# Supplementary Note: Mutations in a 76-Residue Minibinder Against a DUF6968 Domain-Containing Protein

## The target surface and the starting design

The target is a DUF6968 domain-containing protein from Pseudonocardiaceae. The binder covers a mixed surface: helical residues between Gln66 and Ser81, strand residues Val55 to Gly61 and Ser99 to Arg101, and loop residues including Phe32, Asp40 and Pro54. Hydrophobic patches sit among acidic residues (Asp40, Glu51, Asp56, Asp77) and basic ones (Arg46, Arg78, Arg101). Every structure and every verdict on binding given here was computed; none was measured.

Target sequence: MDEHFPTEVVASRKLVGPNGPITVSIGRPRPFDETDPEGDHHCPVRIEGLEEDPVDLSVAGVDSLQALILALGAIGDRVGSARQDLSFLGRPELGLLASQRVSPESTVLSVRMSTA

Starting binder sequence: MTIEELRRGPWTTKEFLRRFFELWREAVEEYERNRGDEEAREEALRKIHELLKALKEFARKNGLNPGPYTYRELLD

A model of the two together, with the target as the first chain:
Amino acid sequence: MDEHFPTEVVASRKLVGPNGPITVSIGRPRPFDETDPEGDHHCPVRIEGLEEDPVDLSVAGVDSLQALILALGAIGDRVGSARQDLSFLGRPELGLLASQRVSPESTVLSVRMSTA
Amino acid sequence: MTIEELRRGPWTTKEFLRRFFELWREAVEEYERNRGDEEAREEALRKIHELLKALKEFARKNGLNPGPYTYRELLD
Repeated sequence: MDEHFPTEVVASRKLVGPNGPITVSIGRPRPFDETDPEGDHHCPVRIEGLEEDPVDLSVAGVDSLQALILALGAIGDRVGSARQDLSFLGRPELGLLASQRVSPESTVLSVRMSTA
Repeated sequence: MTIEELRRGPWTTKEFLRRFFELWREAVEEYERNRGDEEAREEALRKIHELLKALKEFARKNGLNPGPYTYRELLD
């Protein structure tokens, strides 16, 4: 992480793509309003190596858990939208969340992970 | 259109969501393109927070649960 990232990185994953390594980083969620620590939160995300410039997002949620879950979904959705042949540990299963809206009020986030 | 106009309404659910996503996409793009500009990113975050509050208010007024919208909604 050569450039400023808003909070400490709490998790990351390295992927391999046709143009070299890709690094996905997710930071600690924090409240929008520091005087309201139980309020709405946002969760920073950075994806390096997927596009010419790093992708920086901060994903909002009504609390820290929702922000974190939605940030994981954003990672998977952004990586998937690039439609590149990517691998994780030599396998095509990237272990990232994929979102699917199942009704006007409901979304499913799912992950498929390699058992080998 | 402004976030204040969005909050005033009245809107059908379809009208509200269309306008909400237009503003939300804009704010997300402001955040993304302003890497290294802390002041510009704080402004984008303020807009994102105001949009979340508008969504919760609309849902409450219409007897709905405030649904989280994922990043995938910006891709579709």

The starting design was the first incumbent. Its helices 2 and 3 faced the Asp56 and Phe32 regions, while helix 4 ran near Leu70, Arg78 and Arg101 of the target.

## Y69F

This variant removed the hydroxyl of Tyr69 in binder helix 4. The modelled interaction was essentially unchanged, and the incumbent stayed. Tyr69 had packed against target Arg101; Phe69 only grazed Arg101 and Leu70. Nearby, binder Arg72 gained a salt bridge with target Asp77, which may have offset the looser contact.

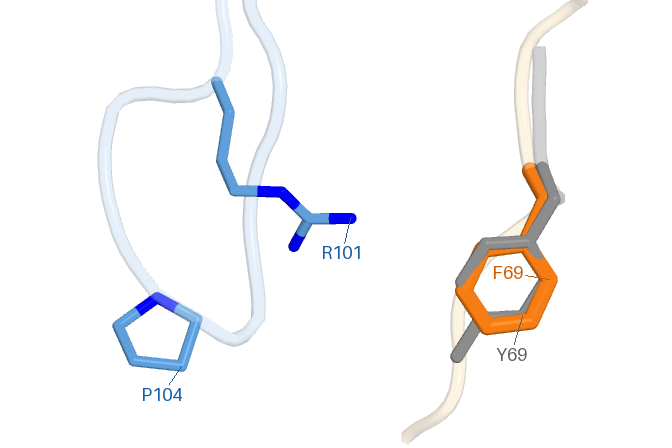
Y69F near target Arg101 and Pro104, with the old side chain in gray, the new one in orange and target residues in blue. Each close-up shows one of several predicted models, with close polar atoms joined by dashes; the text goes by what most predictions agree on, which may be fewer bonds.

## E32K/Y71R

Two mutations placed positive charge in helices 2 and 4. The modelled interaction became far weaker, and the incumbent was kept. Glu32 had formed a salt bridge with target Arg78, although it also lay near the like-charged Glu51. Tyr71 had packed on Leu57, Ala74 and Arg78 and hydrogen-bonded to Arg78. The variant's pose was too uncertain for its contacts to be read, but two new positive charges near Arg78 would be expected to repel it.

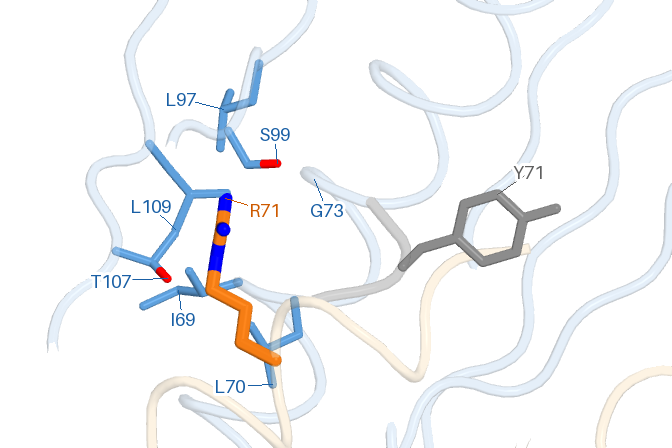
Y71R, with the variant laid onto the earlier pose, near target Ile69, Leu70, Leu97, Ser99 and Leu109.

## Y71F

Here Tyr71 lost only its hydroxyl. The modelled interaction weakened, so the incumbent remained. The pose shifted, and Phe71 held no steady contact with the target, whereas Tyr71 had both packed and hydrogen-bonded there. Binder Pro68 also lost its packing on target Leu70. Loss of the hydrogen bond to Arg78 may have contributed.

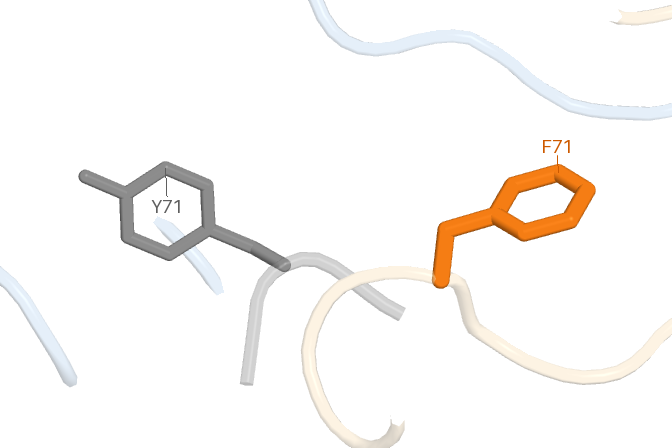
Y71F, with the old binder laid onto the new pose; no target residue lies close enough to be drawn.

## R35A/H49F

These mutations altered the loop after helix 2 and a position in helix 3. The modelled interaction was far weaker, and the variant was set aside. Arg35 had hydrogen-bonded to the backbone of target Pro54 and packed on Pro54 and Asp56; His49 had packed on Phe32 and Asp40 and hydrogen-bonded to Asp40. No reliable pose was available for the variant, but neither new side chain can form a hydrogen bond, a plausible cause of the loss.

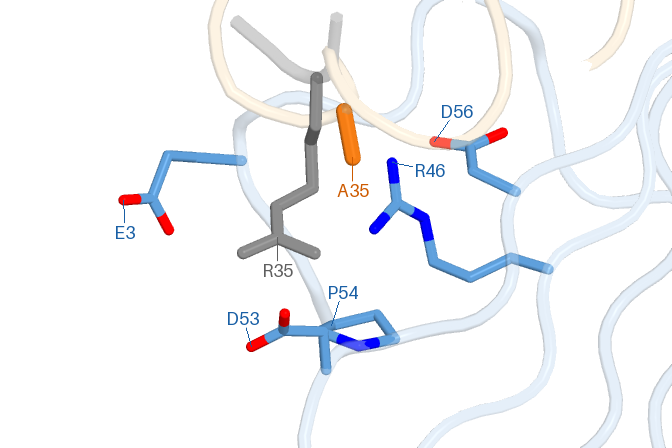
R35A near target Glu3, Arg46, Asp53, Pro54 and Asp56.

## L64H/R72N/E73D

One loop mutation was joined by two in helix 4. The modelled interaction weakened, and the incumbent stood. Leu64 had only skimmed target Glu105, but Arg72 had packed on Asp77, with its backbone hydrogen-bonded there, and Glu73 had formed a salt bridge with Arg101. In the shifted pose, none of the three new residues held a steady contact. The shorter side chains at 72 and 73 may have had trouble reaching their partners.

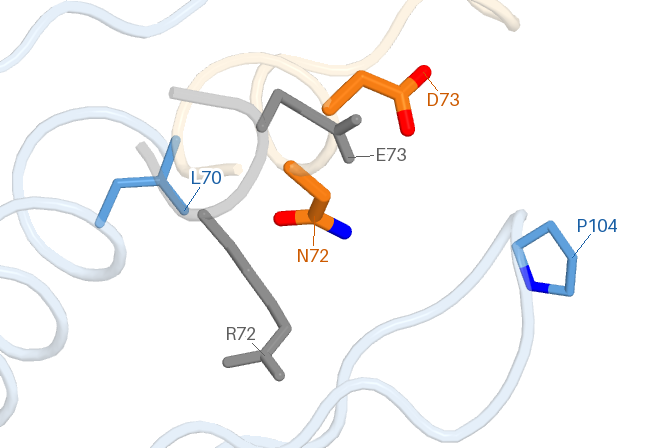
R72N and E73D, with the old binder laid onto the new pose, near target Leu70 and Pro104.

## H49N/L75I

This variant changed His49 in helix 3 and Leu75 in the C-terminal loop. The modelled interaction became far weaker, leaving the incumbent in place. His49 had contacted target Phe32 and Asp40, while Leu75 had no steady contact to lose. The new contacts could not be read with confidence. Asparagine is smaller and not aromatic, so it may have covered Phe32 less well.

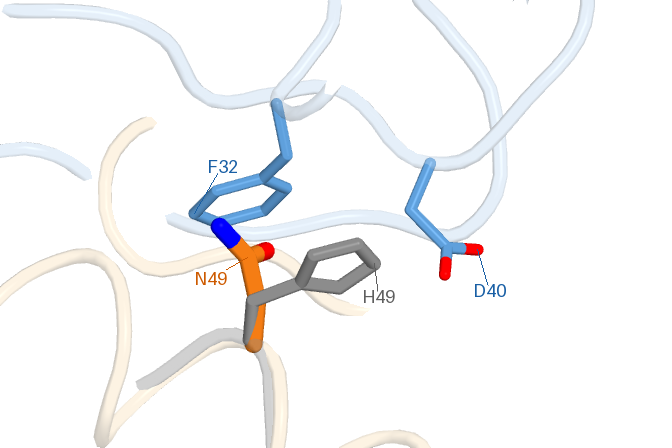
H49N, with the variant laid onto the earlier pose, near target Phe32 and Asp40.

## Y71N

Tyr71 was replaced by a small polar residue. The modelled interaction was about the same, and the incumbent was retained. Asn71 held no steady contact, although Tyr71 had packed on target Leu57, Ala74 and Arg78 and hydrogen-bonded to Arg78. The contacts do not explain why this loss cost so little when Y71F, which also lost them, fared worse.

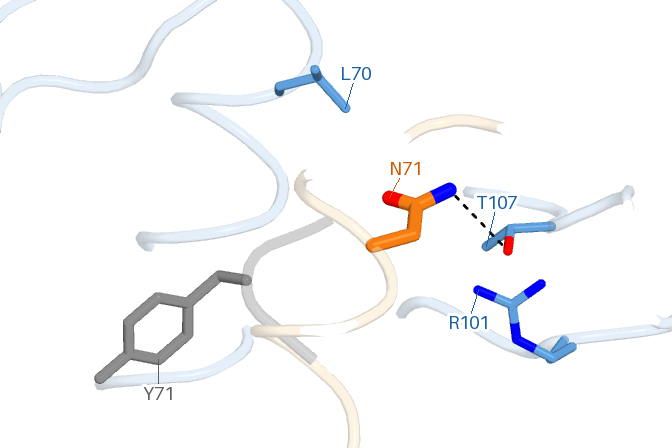
Y71N, with the old binder laid onto the new pose, near target Leu70, Arg101 and Thr107.

## T70L

A single mutation made position 70 of helix 4 hydrophobic. The modelled interaction grew stronger, and this variant became the incumbent. Thr70 had packed on target Ser99 and Thr107; in the shifted pose, Leu70 packed on Gly61. Binder Tyr71 gained packing on Gln66 and Leu70, while Pro68 lost its contacts with those same residues. The larger nonpolar side chain probably suited this surface better.

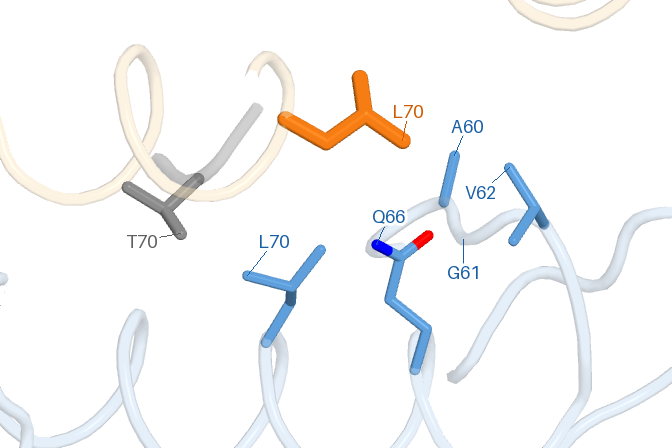
T70L, with the old binder laid onto the new pose, near target Ala60, Gly61, Val62, Gln66 and Leu70.

## E22S/I48M/E73Q

Three mutations were added to the incumbent, in helices 2, 3 and 4. The modelled interaction strengthened again, and all three were carried forward. Position 22 had no steady contact before or after, and Met48 packed on target Phe32 as Ile48 had. Glu73 had been without a steady contact in the incumbent, whereas Gln73 hydrogen-bonded to the backbone of Ala60. That new bond may have helped, though the three effects cannot be separated, and binder Asp76 lost its salt bridge with Arg101.

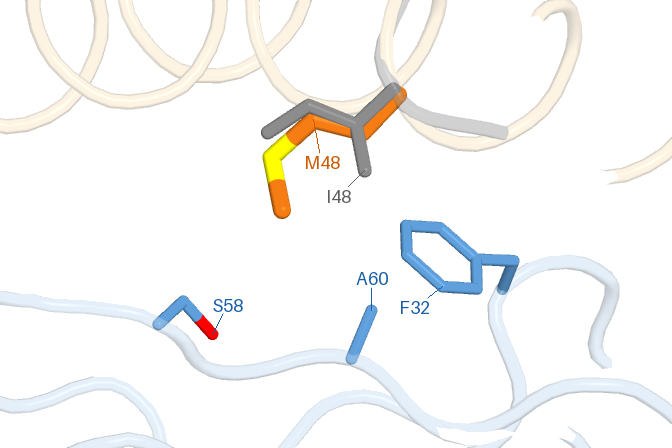
I48M near target Phe32, Ser58 and Ala60.

## E32D/L45R/D76N

These mutations touched helix 2, helix 3 and the C-terminal loop. The modelled interaction weakened, and the incumbent was kept. Asp32 hydrogen-bonded to the backbone of target Asp56 but lost Glu32's salt bridge with Arg78 and packing on Leu57. Arg45 kept Leu45's contact with His42 but not that with Phe32, and Asn76 packed on Ser99. Aspartate's shorter side chain may not have reached Arg78, though no one mutation can be blamed.

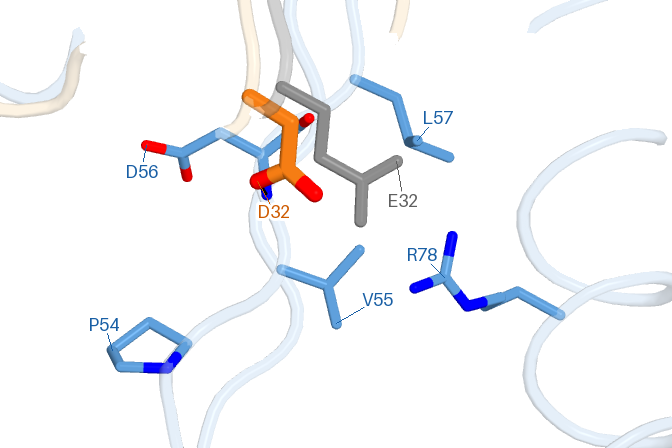
E32D near target Pro54, Val55, Asp56, Leu57 and Arg78.

## Y31F/R41Q

One hydroxyl was removed from helix 2 and one positive charge from helix 3. The modelled interaction became stronger, and the pair entered the incumbent. Phe31 kept Tyr31's packing on target Asp56, Leu57 and Ser58 and added Phe5. Gln41 merely grazed Asp56, giving up Arg41's salt bridge. The added aromatic contact may have outweighed that loss, but the two mutations were not tested apart.

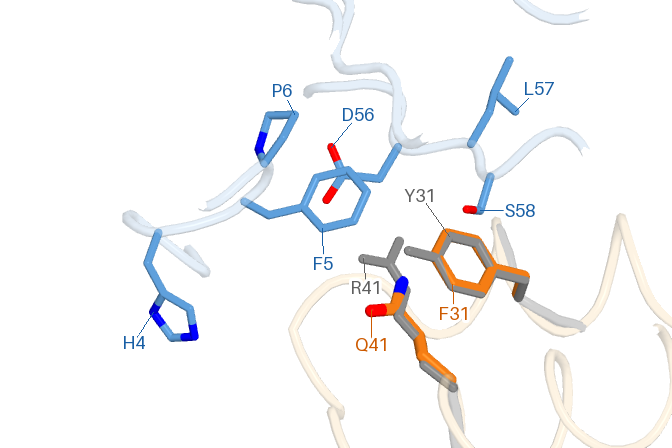
Y31F and R41Q near target His4, Phe5, Pro6, Asp56, Leu57 and Ser58.

## R35I/L52I

Both positions, one in the loop after helix 2 and one in helix 3, received isoleucine. The modelled interaction was far weaker, and the incumbent stood. Ile35 still packed on target Pro54 and Asp56 but lost Arg35's hydrogen bond to the backbone of Pro54. Ile52 kept Leu52's packing on Phe32 and Asp40. An isoleucine side chain cannot hydrogen-bond, which may account for part of the drop.

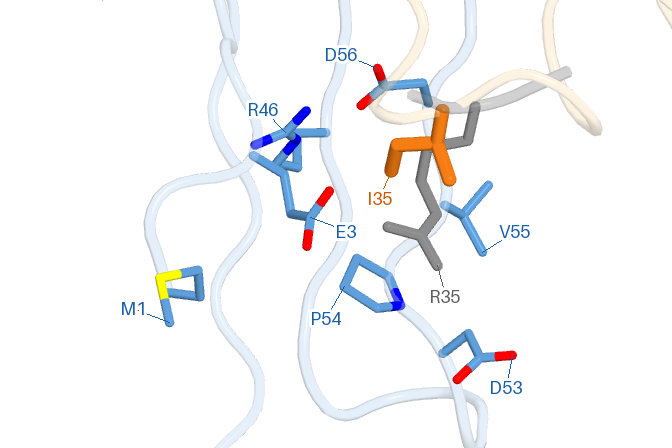
R35I near target Met1, Arg46, Asp53, Pro54 and Asp56.

## W24L/R35V/H49D

This variant changed helix 2, the following loop and helix 3. The modelled interaction became far weaker, and none of the mutations was kept. Trp24 had packed on target Ala60, Arg35 on Pro54 and Asp56, and His49 on Phe32 and Asp40. The new pose was too unsure to interpret. Asp49 would place a negative charge near Asp40, a likely source of repulsion.

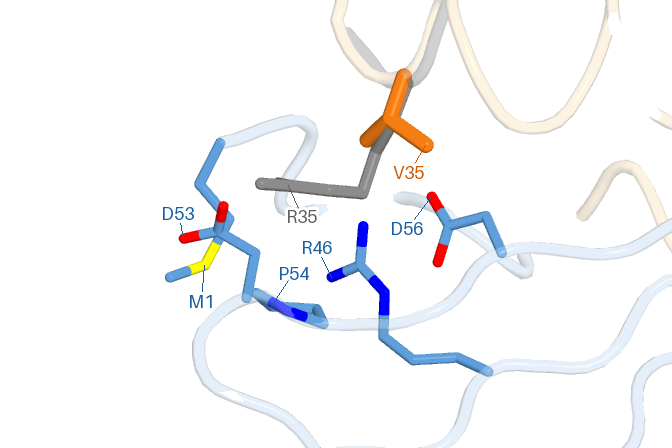
R35V, with the variant laid onto the earlier pose, near target Met1, Arg46, Asp53, Pro54 and Asp56.

## L74N

Leu74, in the C-terminal loop, became polar. The modelled interaction weakened, and the incumbent remained. Leu74 had packed on target Leu70, Gly73, Ser99 and Leu109; Asn74 had no steady contact in a shifted pose, and binder Leu70 lost its packing on Gly61 and Gln66. A polar side chain probably suited this partly hydrophobic patch poorly.

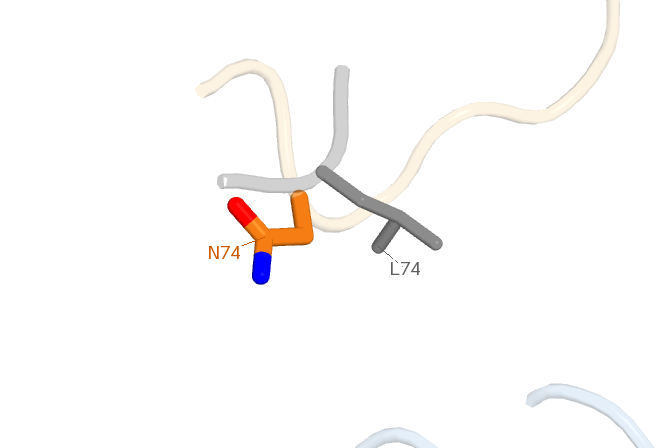
L74N, with the old binder laid onto the new pose; no target residue lies close enough to be drawn.

## F31L/Q41K/K56N

Helix 2 lost an aromatic ring, while two helix 3 positions changed charge. The modelled interaction was far weaker, and the incumbent was retained. Leu31 still packed on target Leu57 and Ser58 but no longer on Phe5 or Asp56. Lys41 grazed Asp56 just as Gln41 had, and Asn56 exchanged Lys56's salt bridge with Asp40 for a hydrogen bond. Loss of the aromatic side chain may have mattered, but the mutations came together.

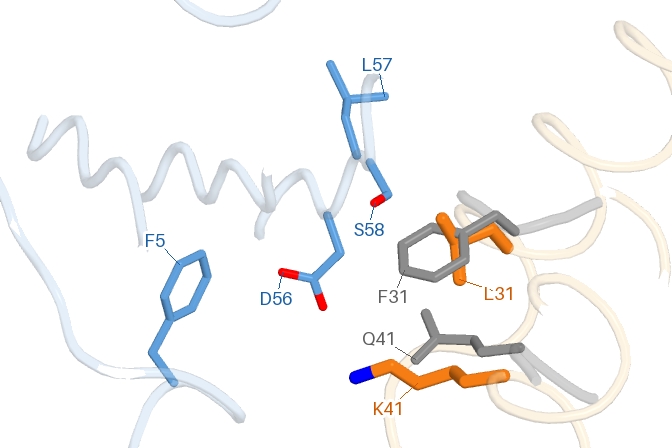
F31L and Q41K near target Phe5, Asp56, Leu57 and Ser58.

## E32L/R35E

The last variant removed one charge in helix 2 and reversed another in the adjoining loop. The modelled interaction became far weaker, so the incumbent stood. Leu32 still packed on target Leu57 but lost the salt bridge with Arg78. Glu35 formed a salt bridge with Arg46, yet it lost the hydrogen bond to the backbone of Pro54 and sat near Asp56, where like charges probably repelled.

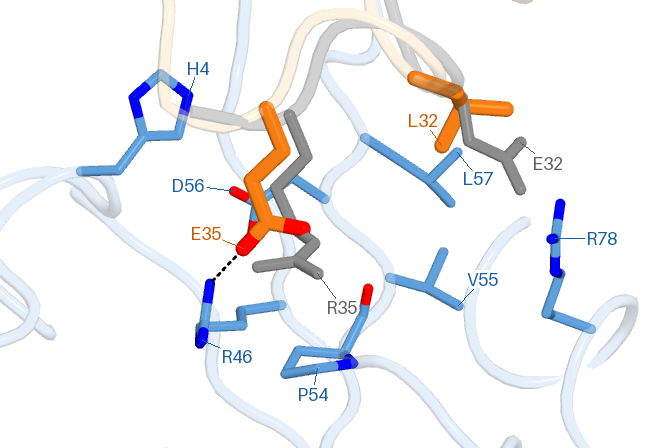
E32L and R35E near target Arg46, Pro54, Asp56, Leu57 and Arg78.

## The final design

The best design was the variant that introduced Y31F/R41Q, which also carried T70L and E22S/I48M/E73Q. Its modelled interaction was far stronger than that of the starting design, and its interface was predicted with confidence.

Final binder sequence: MTIEELRRGPWTTKEFLRRFFSLWREAVEEFERNRGDEEAQEEALRKMHELLKALKEFARKNGLNPGPYLYRQLLD

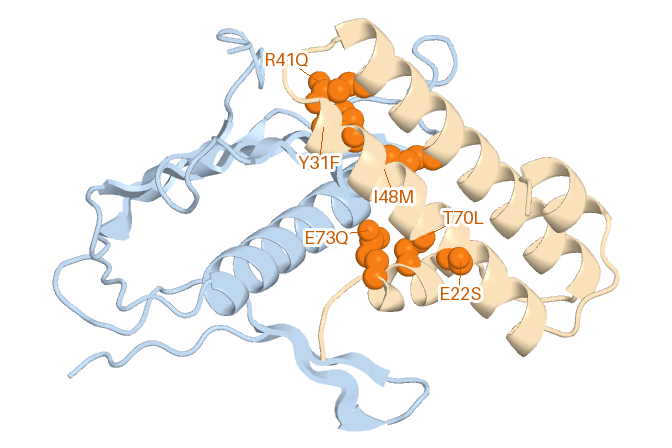
The whole final complex, with the target in pale blue, the binder in pale orange and side chains that differ from the start as orange spheres.

## What this target wants from a binder

The predictions favor a hydrophobic residue at position 70, where leucine helped on its own, and leucine at 74, where asparagine alone did harm. At position 31, they favor an aromatic side chain over Leu57 and Ser58, with phenylalanine also reaching Phe5; the evidence comes from combined mutations.

Arginine at 35 looks valuable for bonding to the Pro54 backbone beside acidic Asp56. Alanine, isoleucine, valine and glutamate all accompanied large losses, though never alone. Histidine at 49, against Phe32 and Asp40, has similar support: phenylalanine, asparagine and aspartate each appeared in far weaker variants. Glutamate at 32 suits Arg78, and lysine, aspartate and leucine there all coincided with losses. Lysine at 56 pairs with Asp40, but its replacement was tested only in company.

Some positions teach less. Position 69 tolerated phenylalanine. At 71, asparagine was neutral but phenylalanine was not, so tyrosine's contacts are no sure guide. Glutamine at 41 and 73 came with gains that cannot be assigned to either. Overall, the predictions favor keeping positive charge away from Arg78 and negative charge away from Asp40 and Asp56, and avoiding polar replacements in the patch around Leu70 and Leu109.